# Editing a minibinder against a bacterial aminomethyltransferase

The target was a bacterial aminomethyltransferase, with this sequence: MRVAFREPLVTDLRRTPFHAHHVAAGARMVPFAGWDMPVQYRGITGEHVAVREKVGLFDVSHMGEIRVRGPKAAEALQWLLSNDVAKLAPGQAQYNALCNPSGGIVDDVFAYRIAEDDFLVCVNASNRDKDFAWFSEHLPHRDGCTLEDQGDAWAQVAIQGPRGVDVAAALCGEDLASLGRHRFLVTRFADIPGCIVARTGYTGEDGFEIFLPADEAEPAWPRVLEVGAEAGIEPIGLGARDTLRLEARNVLYGHEIDDTTSPLQANLGWITKLKKEGGFLGSDAIVARKETDTTKLAALKLDGKRIARDGMTVHADGRVVGRVTSGTLGPYVGHPIALAMVEKGLATVGTPLSIDVRGNEATAAVVDAFYKRS

The starting minibinder was: MVSEDIFFVNDIYFLIMFLLKLLKKEVKERFKKKGLDPKPFIELIDDLMDEFSDVWEKMIDELEKKEKE

Co-folded model of the target and the binder:
Amino acid sequence: MRVAFREPLVTDLRRTPFHAHHVAAGARMVPFAGWDMPVQYRGITGEHVAVREKVGLFDVSHMGEIRVRGPKAAEALQWLLSNDVAKLAPGQAQYNALCNPSGGIVDDVFAYRIAEDDFLVCVNASNRDKDFAWFSEHLPHRDGCTLEDQGDAWAQVAIQGPRGVDVAAALCGEDLASLGRHRFLVTRFADIPGCIVARTGYTGEDGFEIFLPADEAEPAWPRVLEVGAEAGIEPIGLGARDTLRLEARNVLYGHEIDDTTSPLQANLGWITKLKKEGGFLGSDAIVARKETDTTKLAALKLDGKRIARDGMTVHADGRVVGRVTSGTLGPYVGHPIALAMVEKGLATVGTPLSIDVRGNEATAAVVDAFYKRS
Amino acid sequence: MVSEDIFFVNDIYFLIMFLLKLLKKEVKERFKKKGLDPKPFIELIDDLMDEFSDVWEKMIDELEKKEKE
């Protein structure tokens, strides 16, 4: 009787084009967002440090991709997304919030303008189906653009760390050192044509995120490891990806943000262009919520050893003033860190706070950064 | 910086906590699909995470004392 429960959980998981390489390398494989993904290879701390000091290779092929093409594509995305899509030129990318009519975040996404009338939108792995359904329901101007789910057409890797430029440049023959932040090229990568090589990341390090045609991608994994060996490249699992993004103060959907969270509460005002002509889906609600929302995301440095977790309460002056959304021991910064949604007036850098960690007071302070790239 | 023993204990802690967070998310999703309240199971998972965190703190304290000696 119990066999069916375990077997459907294991045998129904999707596999990235690089899956066999992860298994062969001895990675610990776990179910994540419906995928069989590596949580670690040699260990989370060592992998984290390798990214900070050298360079790491990540499989992020479980992320989704939505393609929007046609003479009205830019206009359509300008309404659907929070940022100013009209300012993108071909070869430029931008971070965005996808918002609902209540001003909450449906997902945080990255838009790539491949050509004047051709956009790729990278979406979070857990949100592939939700976001495609959202685009299908809400993307305007469908008489002038087409919508396609390309999640299965692409593999994706990240190459992140101070040696990331050297490794990526060796694999494509482009002058990647001169490629600007949030810029990308459509070029050959690891001898595979039609790759998108973007100067973007999630780790707080310099580096690249590379989209590869899925049916050609499999040989790229060992090739990147071979080319990057002298630079100290190693494969990096989901465990270190999480500790790295936390040190960088990057949000994670379902932790720092969800469909009740305004982008302004999550310090995403810089991607939220409330004054763009014609507005965007949810913009009126976000404007109204500026006056009524009472909380804001803060970065907290903890004193001592106690490690905070999501859901723990934040205190000031003997009362609850917020809750932790994510927490860890920062493997590189060397101390406990947390992100927390707290009362707006208490989110100011330098504010002393405390966290109730299993019935014990962990003193903390609001900071502007945990990690600074060297 | 950190001793080899502390590095090792931290790695085990990170792995365990990551896996428990995944289990917690899976339980929430499965209960939601059934229309059932996951709270009793989530509270048990949170209690387990607390116990592992207590063990971690004690082990780190002991290892740091040895380094001072």

Every structure described here, and every gain, loss or tie, was computed rather than measured.

Trial 1. Benchmarked against the starting design, the first incumbent, the D11H, L19M and S53R variant ranked far lower for predicted binding. It could not be placed reliably on the target. In the binder's first helix, D11 had hydrogen-bonded to target T45, including its backbone, while L19 had only grazed target V30. In the second helix, S53 had rested against target R358. Lost hydrogen bonds or repulsion between arginines could each have contributed.

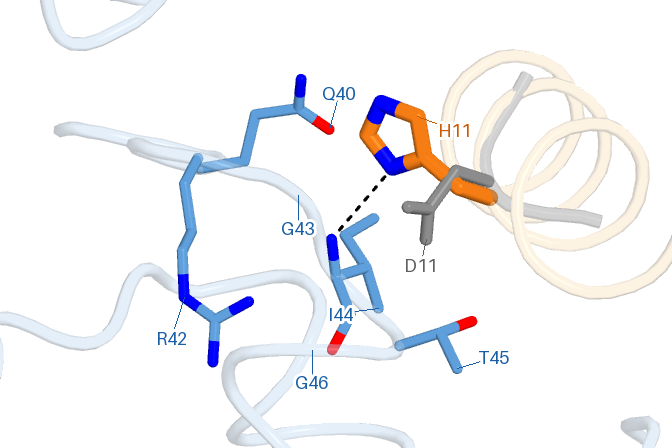
Binder edit D11H near target G43, I44 and T45, with the old side chain gray, the new one orange and target residues blue. The close-ups each come from a single predicted structure, whose polar contacts are dashed; the description keeps to bonds found in a majority of the models.

Trial 2. F18L, D46W and E57Y, when placed in the incumbent, sharply weakened predicted binding and left the binder's position uncertain. Binder F18 had nestled against target V39, L238 and G239, while D46 and E57 had formed salt bridges with target R309 and R358, respectively. A hydrophobic side chain shrank and two charges vanished together, so their effects could not be separated.

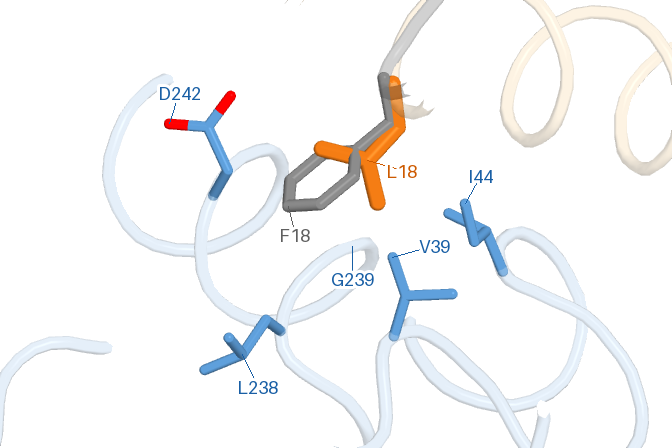
Binder edit F18L beside target V39, L238 and G239.

Trial 3. Versus the incumbent, the D46Y variant was predicted to be the stronger binder. This second-helix position exchanged its salt bridge to target R309 for packing against R309 and D310, plus a hydrogen bond to D310. Tyrosine plausibly suited this pair of opposite charges, offering a ring to lie along the arginine and a hydroxyl for the aspartate. Elsewhere, binder M17 and S53 lost contacts, and binder K24 no longer sat near the like charge of target R309. D46Y was carried forward.

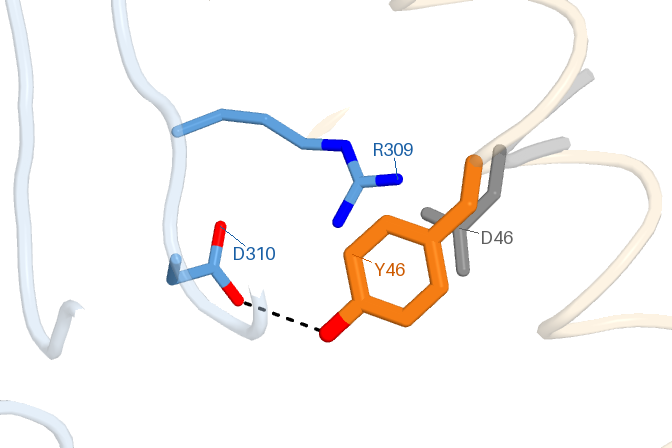
Binder edit D46Y with target R309 and D310.

Trial 4. Set against the new incumbent, the F14I, K21L and E64I variant ranked far lower for predicted binding. In the first helix, F14 had touched target I44, T243, L329 and P331; isoleucine reached only I44 and L329, suggesting that it filled this site less fully. Binder position 21 stayed marginal, but E64I removed a salt bridge to target K305, and binder K25 lost its hydrogen bond to target S126. Any of these losses could have mattered.

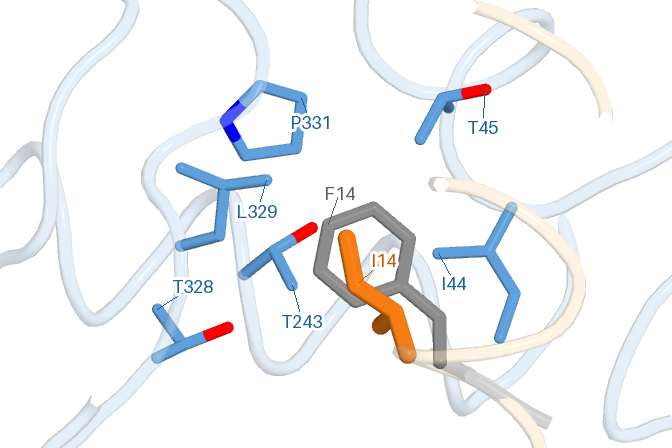
Binder edit F14I among target I44, T243, L329 and P331.

Trial 5. Introducing L15S, M49Y and D50E greatly reduced modelled binding, and no dependable bound arrangement emerged. Binder L15 had leaned on target R28, V39 and Q40, M49 had lain against target R309, and D50 had paired with target R309 and R358. Small, polar serine may have given up useful packing, or the larger replacements may have crowded the arginines.

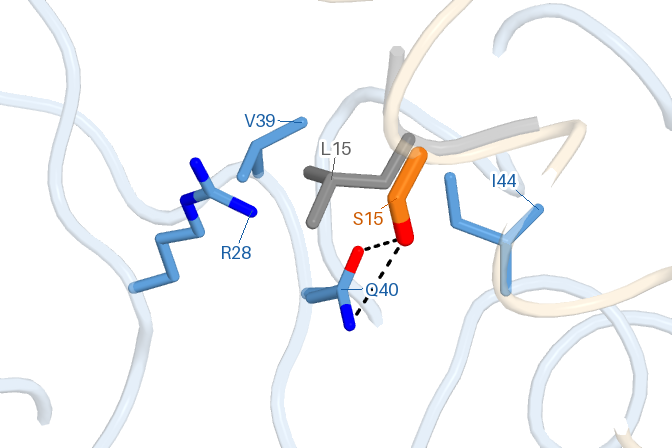
Binder edit L15S near target R28, V39 and Q40.

Trial 6. Compared with the incumbent, the F18Y variant was expected to be the weaker binder. The tyrosine kept contact with target V39, L238 and G239 and also reached D242. One reading was that its hydroxyl cost more to bury in this largely nonpolar site than it repaid, since no hydrogen bond appeared. An added contact did not guarantee a gain.

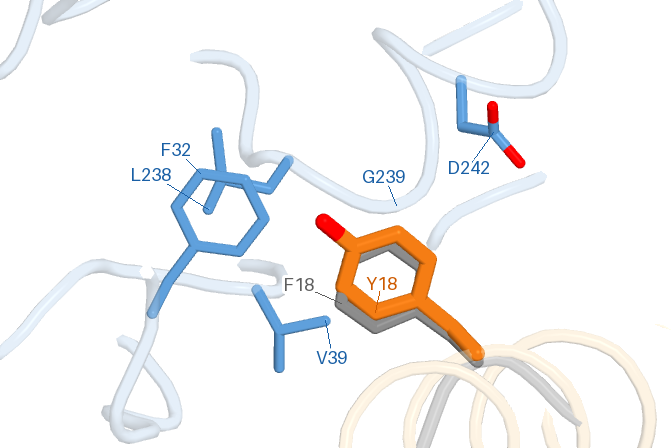
Binder edit F18Y with target V39, L238, G239 and D242.

Trial 7. Benchmarked against the incumbent, the D50E variant ranked lower for computed binding. Glutamate preserved the salt bridges to target R309 and R358 and additionally touched M312. Other second-helix residues gained contacts, while binder L19 lost touch with target V30. These contacts did not readily explain the decline, although a longer, more flexible side chain can be costlier to hold in place.

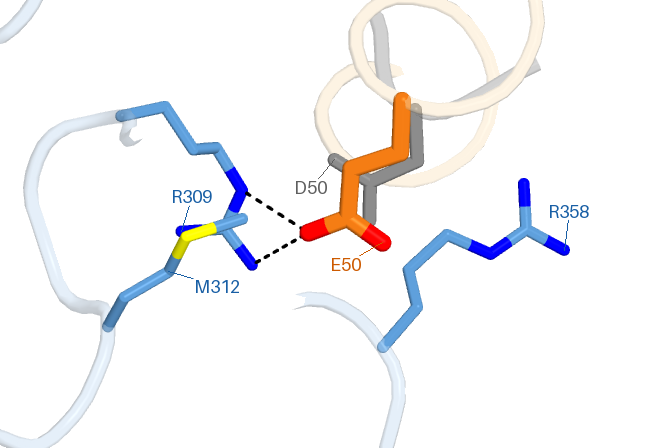
Binder edit D50E beside target R309, M312 and R358.

Trial 8. W56H, when placed in the incumbent, left predicted binding about where it was. The second-helix tryptophan had rested on target K305 and I307, whereas the smaller histidine only brushed I307. Meanwhile, binder E57 gained salt bridges to target R306 and R358, and binder S53 regained contact with R358, perhaps offsetting the lost packing. The incumbent was retained.

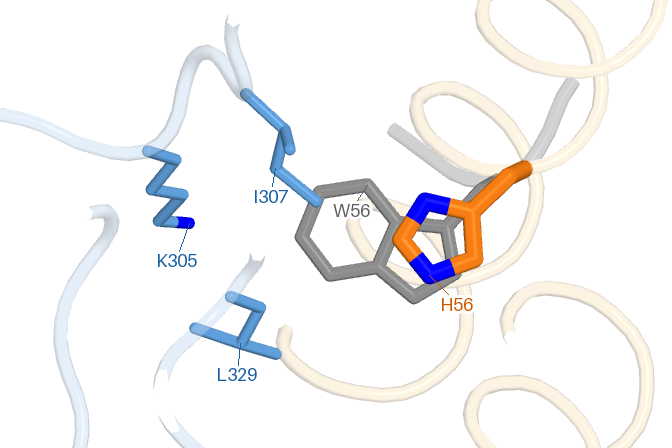
Binder edit W56H near target K305, I307 and L329.

Trial 9. Versus the incumbent, the K25H, D50P and E57P variant was predicted to be a much weaker binder. Its placement was unresolved. The edits replaced the lysine that hydrogen-bonded to target S126 and the aspartate that bridged target R309 and R358. Proline also lacks the backbone hydrogen that helps hold a helix together, so introducing two may have distorted the second helix.

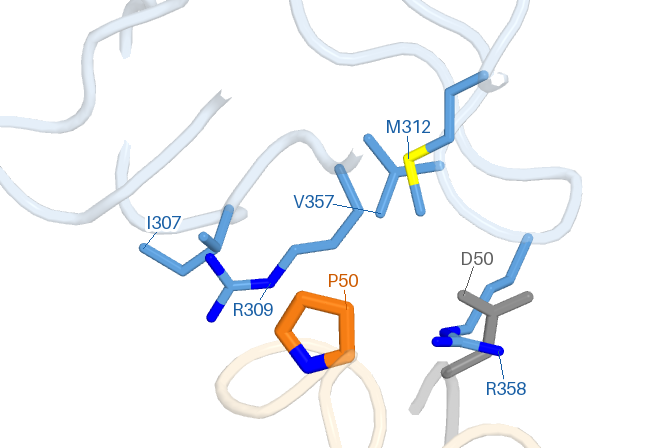
Binder edit D50P with target I307, R309 and R358.

Trial 10. Judged against the incumbent, the D11L, F18H and E51Y variant ranked far lower for predicted binding and yielded no trustworthy complex. Leucine could not reproduce the side-chain hydrogen bonding of binder D11 to target T45, histidine made position 18 more polar, and tyrosine removed the charge that had paired binder E51 with target R358. None could be singled out.

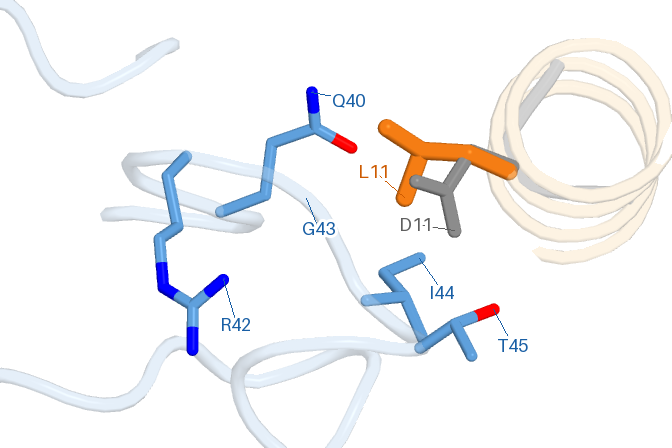
Binder edit D11L, laid onto the earlier design's pose, near target G43, I44 and T45.

Trial 11. F18L, placed alone in the incumbent, strongly reduced predicted binding. Leucine kept target V39 but lost L238 and G239, and the neighboring binder residues L15 and L19 slipped from target V39 and V30, respectively. Hydrophobic character alone was apparently insufficient. Read alongside F18Y, this suggested a site that needed the reach of an aromatic ring without a polar tip.

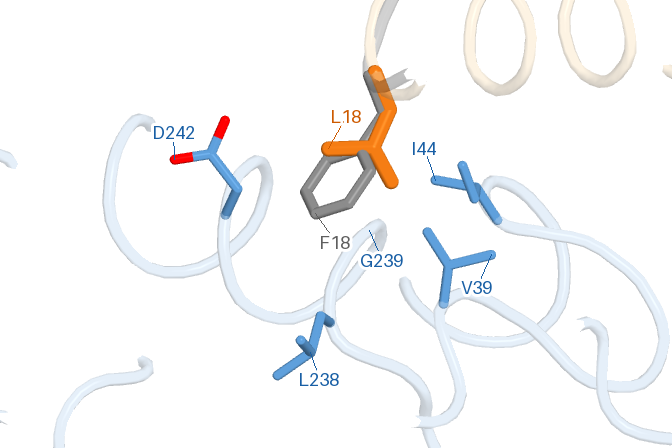
Binder edit F18L among target V39, I44, L238 and G239.

Trial 12. Relative to the incumbent, the F7I, F14Y and W56H variant was predicted to bind more strongly. Binder I7 still touched target T45. Binder Y14 kept the ring's contacts with target I44, T243, L329 and P331 and added a hydrogen bond to the L329 backbone. Binder H56 again only skimmed target I307 as E57 gained its salt bridges, while binder F18 gained target F32 and L15 lost target Q40. Because W56H alone had been neutral, the new hydrogen bond was an attractive explanation, but F14Y was never isolated. All three edits were carried forward.

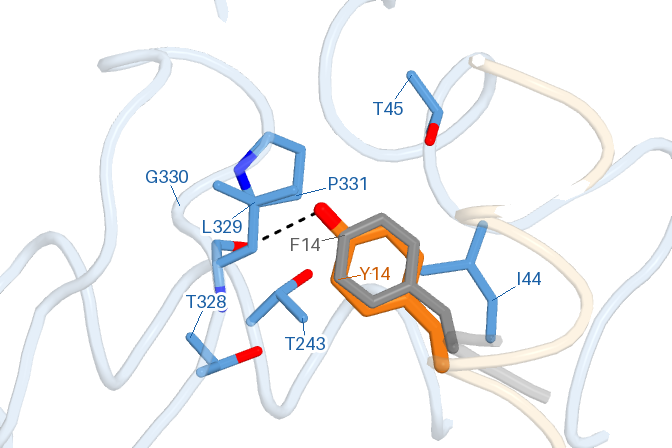
Binder edit F14Y with target I44, T243, L329 and P331.

Trial 13. Benchmarked against this updated incumbent, the D50H variant ranked lower for predicted binding. Histidine touched target R309 and R358, but the salt bridge to R309 became a hydrogen bond. A mostly neutral ring probably complemented these arginines less well. Since glutamate had also fallen short, both charge and short length seemed to matter here.

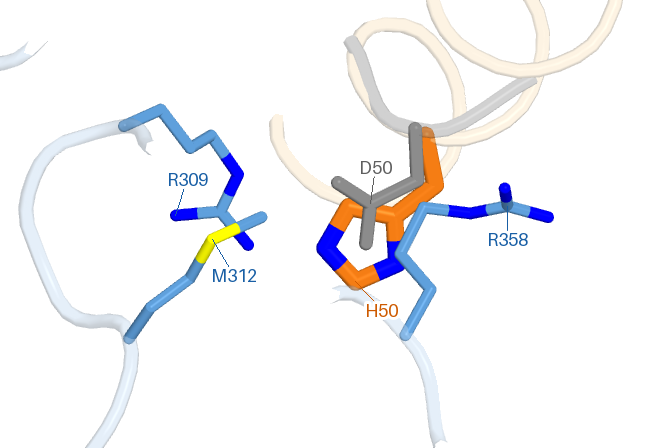
Binder edit D50H beside target R309, M312 and R358.

Trial 14. D11I, when placed in the incumbent, caused a large drop in predicted binding, with no reliable docking arrangement. Binder D11 had sat against target G43 and T45 and hydrogen-bonded to the latter, something an isoleucine side chain cannot do. This single edit pointed to a polar anchor, consistent with the steep declines of the combinations containing D11H and D11L.

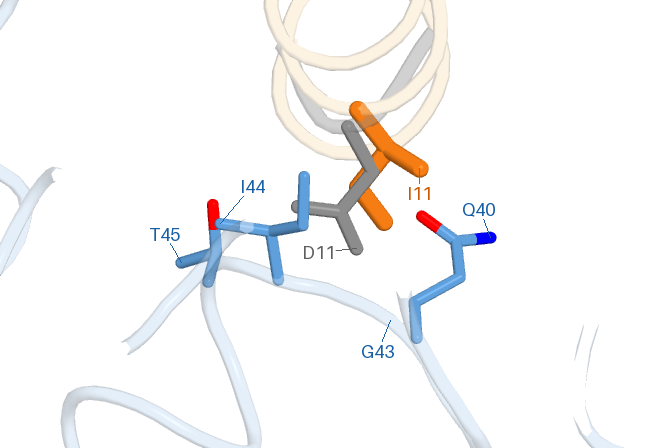
Binder edit D11I near target G43, I44 and T45.

Trial 15. Versus the incumbent, the D5A, I60V and K66E variant was expected to bind about equally well. None of these binder positions held a persistent target contact before or after, which probably explained why even changes of charge made little difference. The edits were not kept.

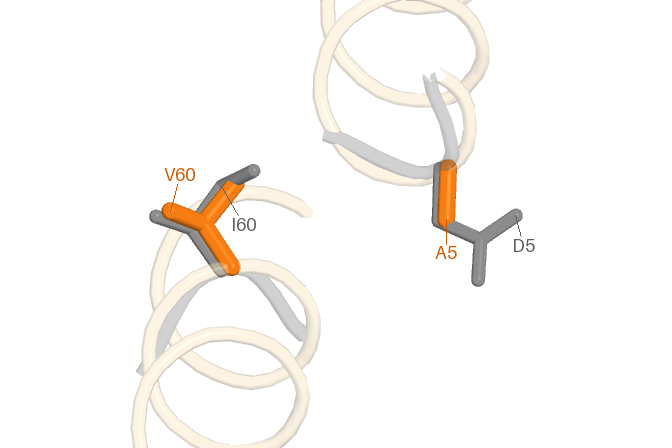
Binder edits D5A and I60V, with no target residue close enough to be drawn.

Trial 16. Set against the incumbent, the L19Q, D54E and E57Q variant ranked about equally for predicted binding. Binder Q19 still met target V30, and E54 preserved the salt bridge to target R358. Binder Q57 gave up the bridges to target R306 and R358, suggesting that these were dispensable, unless the other edits compensated. The incumbent stayed.

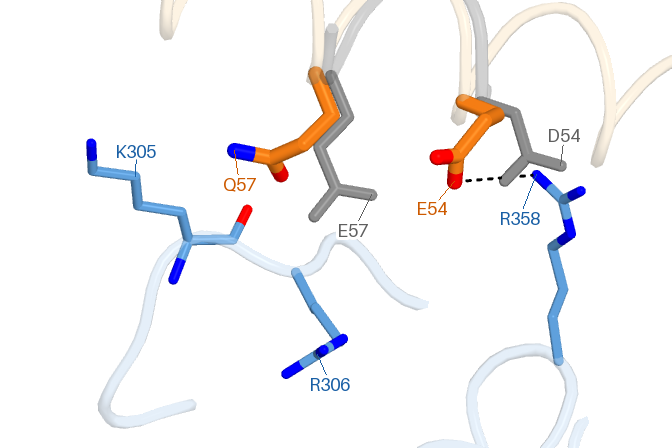
Binder edits E57Q and D54E with target K305, R306 and R358.

The best design overall came from trial 12 and carried F7I, F14Y, D46Y and W56H. It ranked far above the start for predicted binding, with a confidently modelled interface.

Its sequence was: MVSEDIIFVNDIYYLIMFLLKLLKKEVKERFKKKGLDPKPFIELIYDLMDEFSDVHEKMIDELEKKEKE

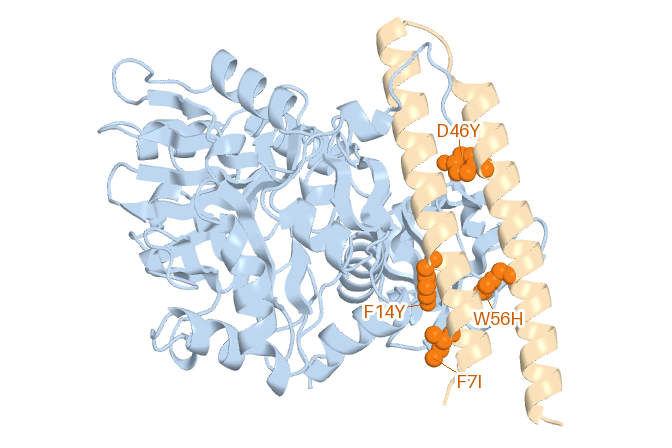
The final complex, with the target pale blue, the binder pale orange and side chains that differ from the start as orange spheres.

On the binder's first helix, the predictions favored aspartate at 11 to hydrogen-bond with target T45, and phenylalanine at 18 to cover target F32, V39, L238 and G239. They also appeared to favor an aromatic ring at 14, where tyrosine could bond to the target's L329 backbone, though that evidence came only from combined edits. On the second helix, they favored tyrosine at 46 against target R309 and D310, and a short, acidic aspartate at 50 beside target R309 and R358.

Binder positions 5, 19, 54, 56, 57, 60 and 66 each tolerated a substitution. The predictions argued against a hydrophobic side chain at 11, a smaller or more polar one at 18, a longer or uncharged one at 50 and, less directly, prolines within the second helix.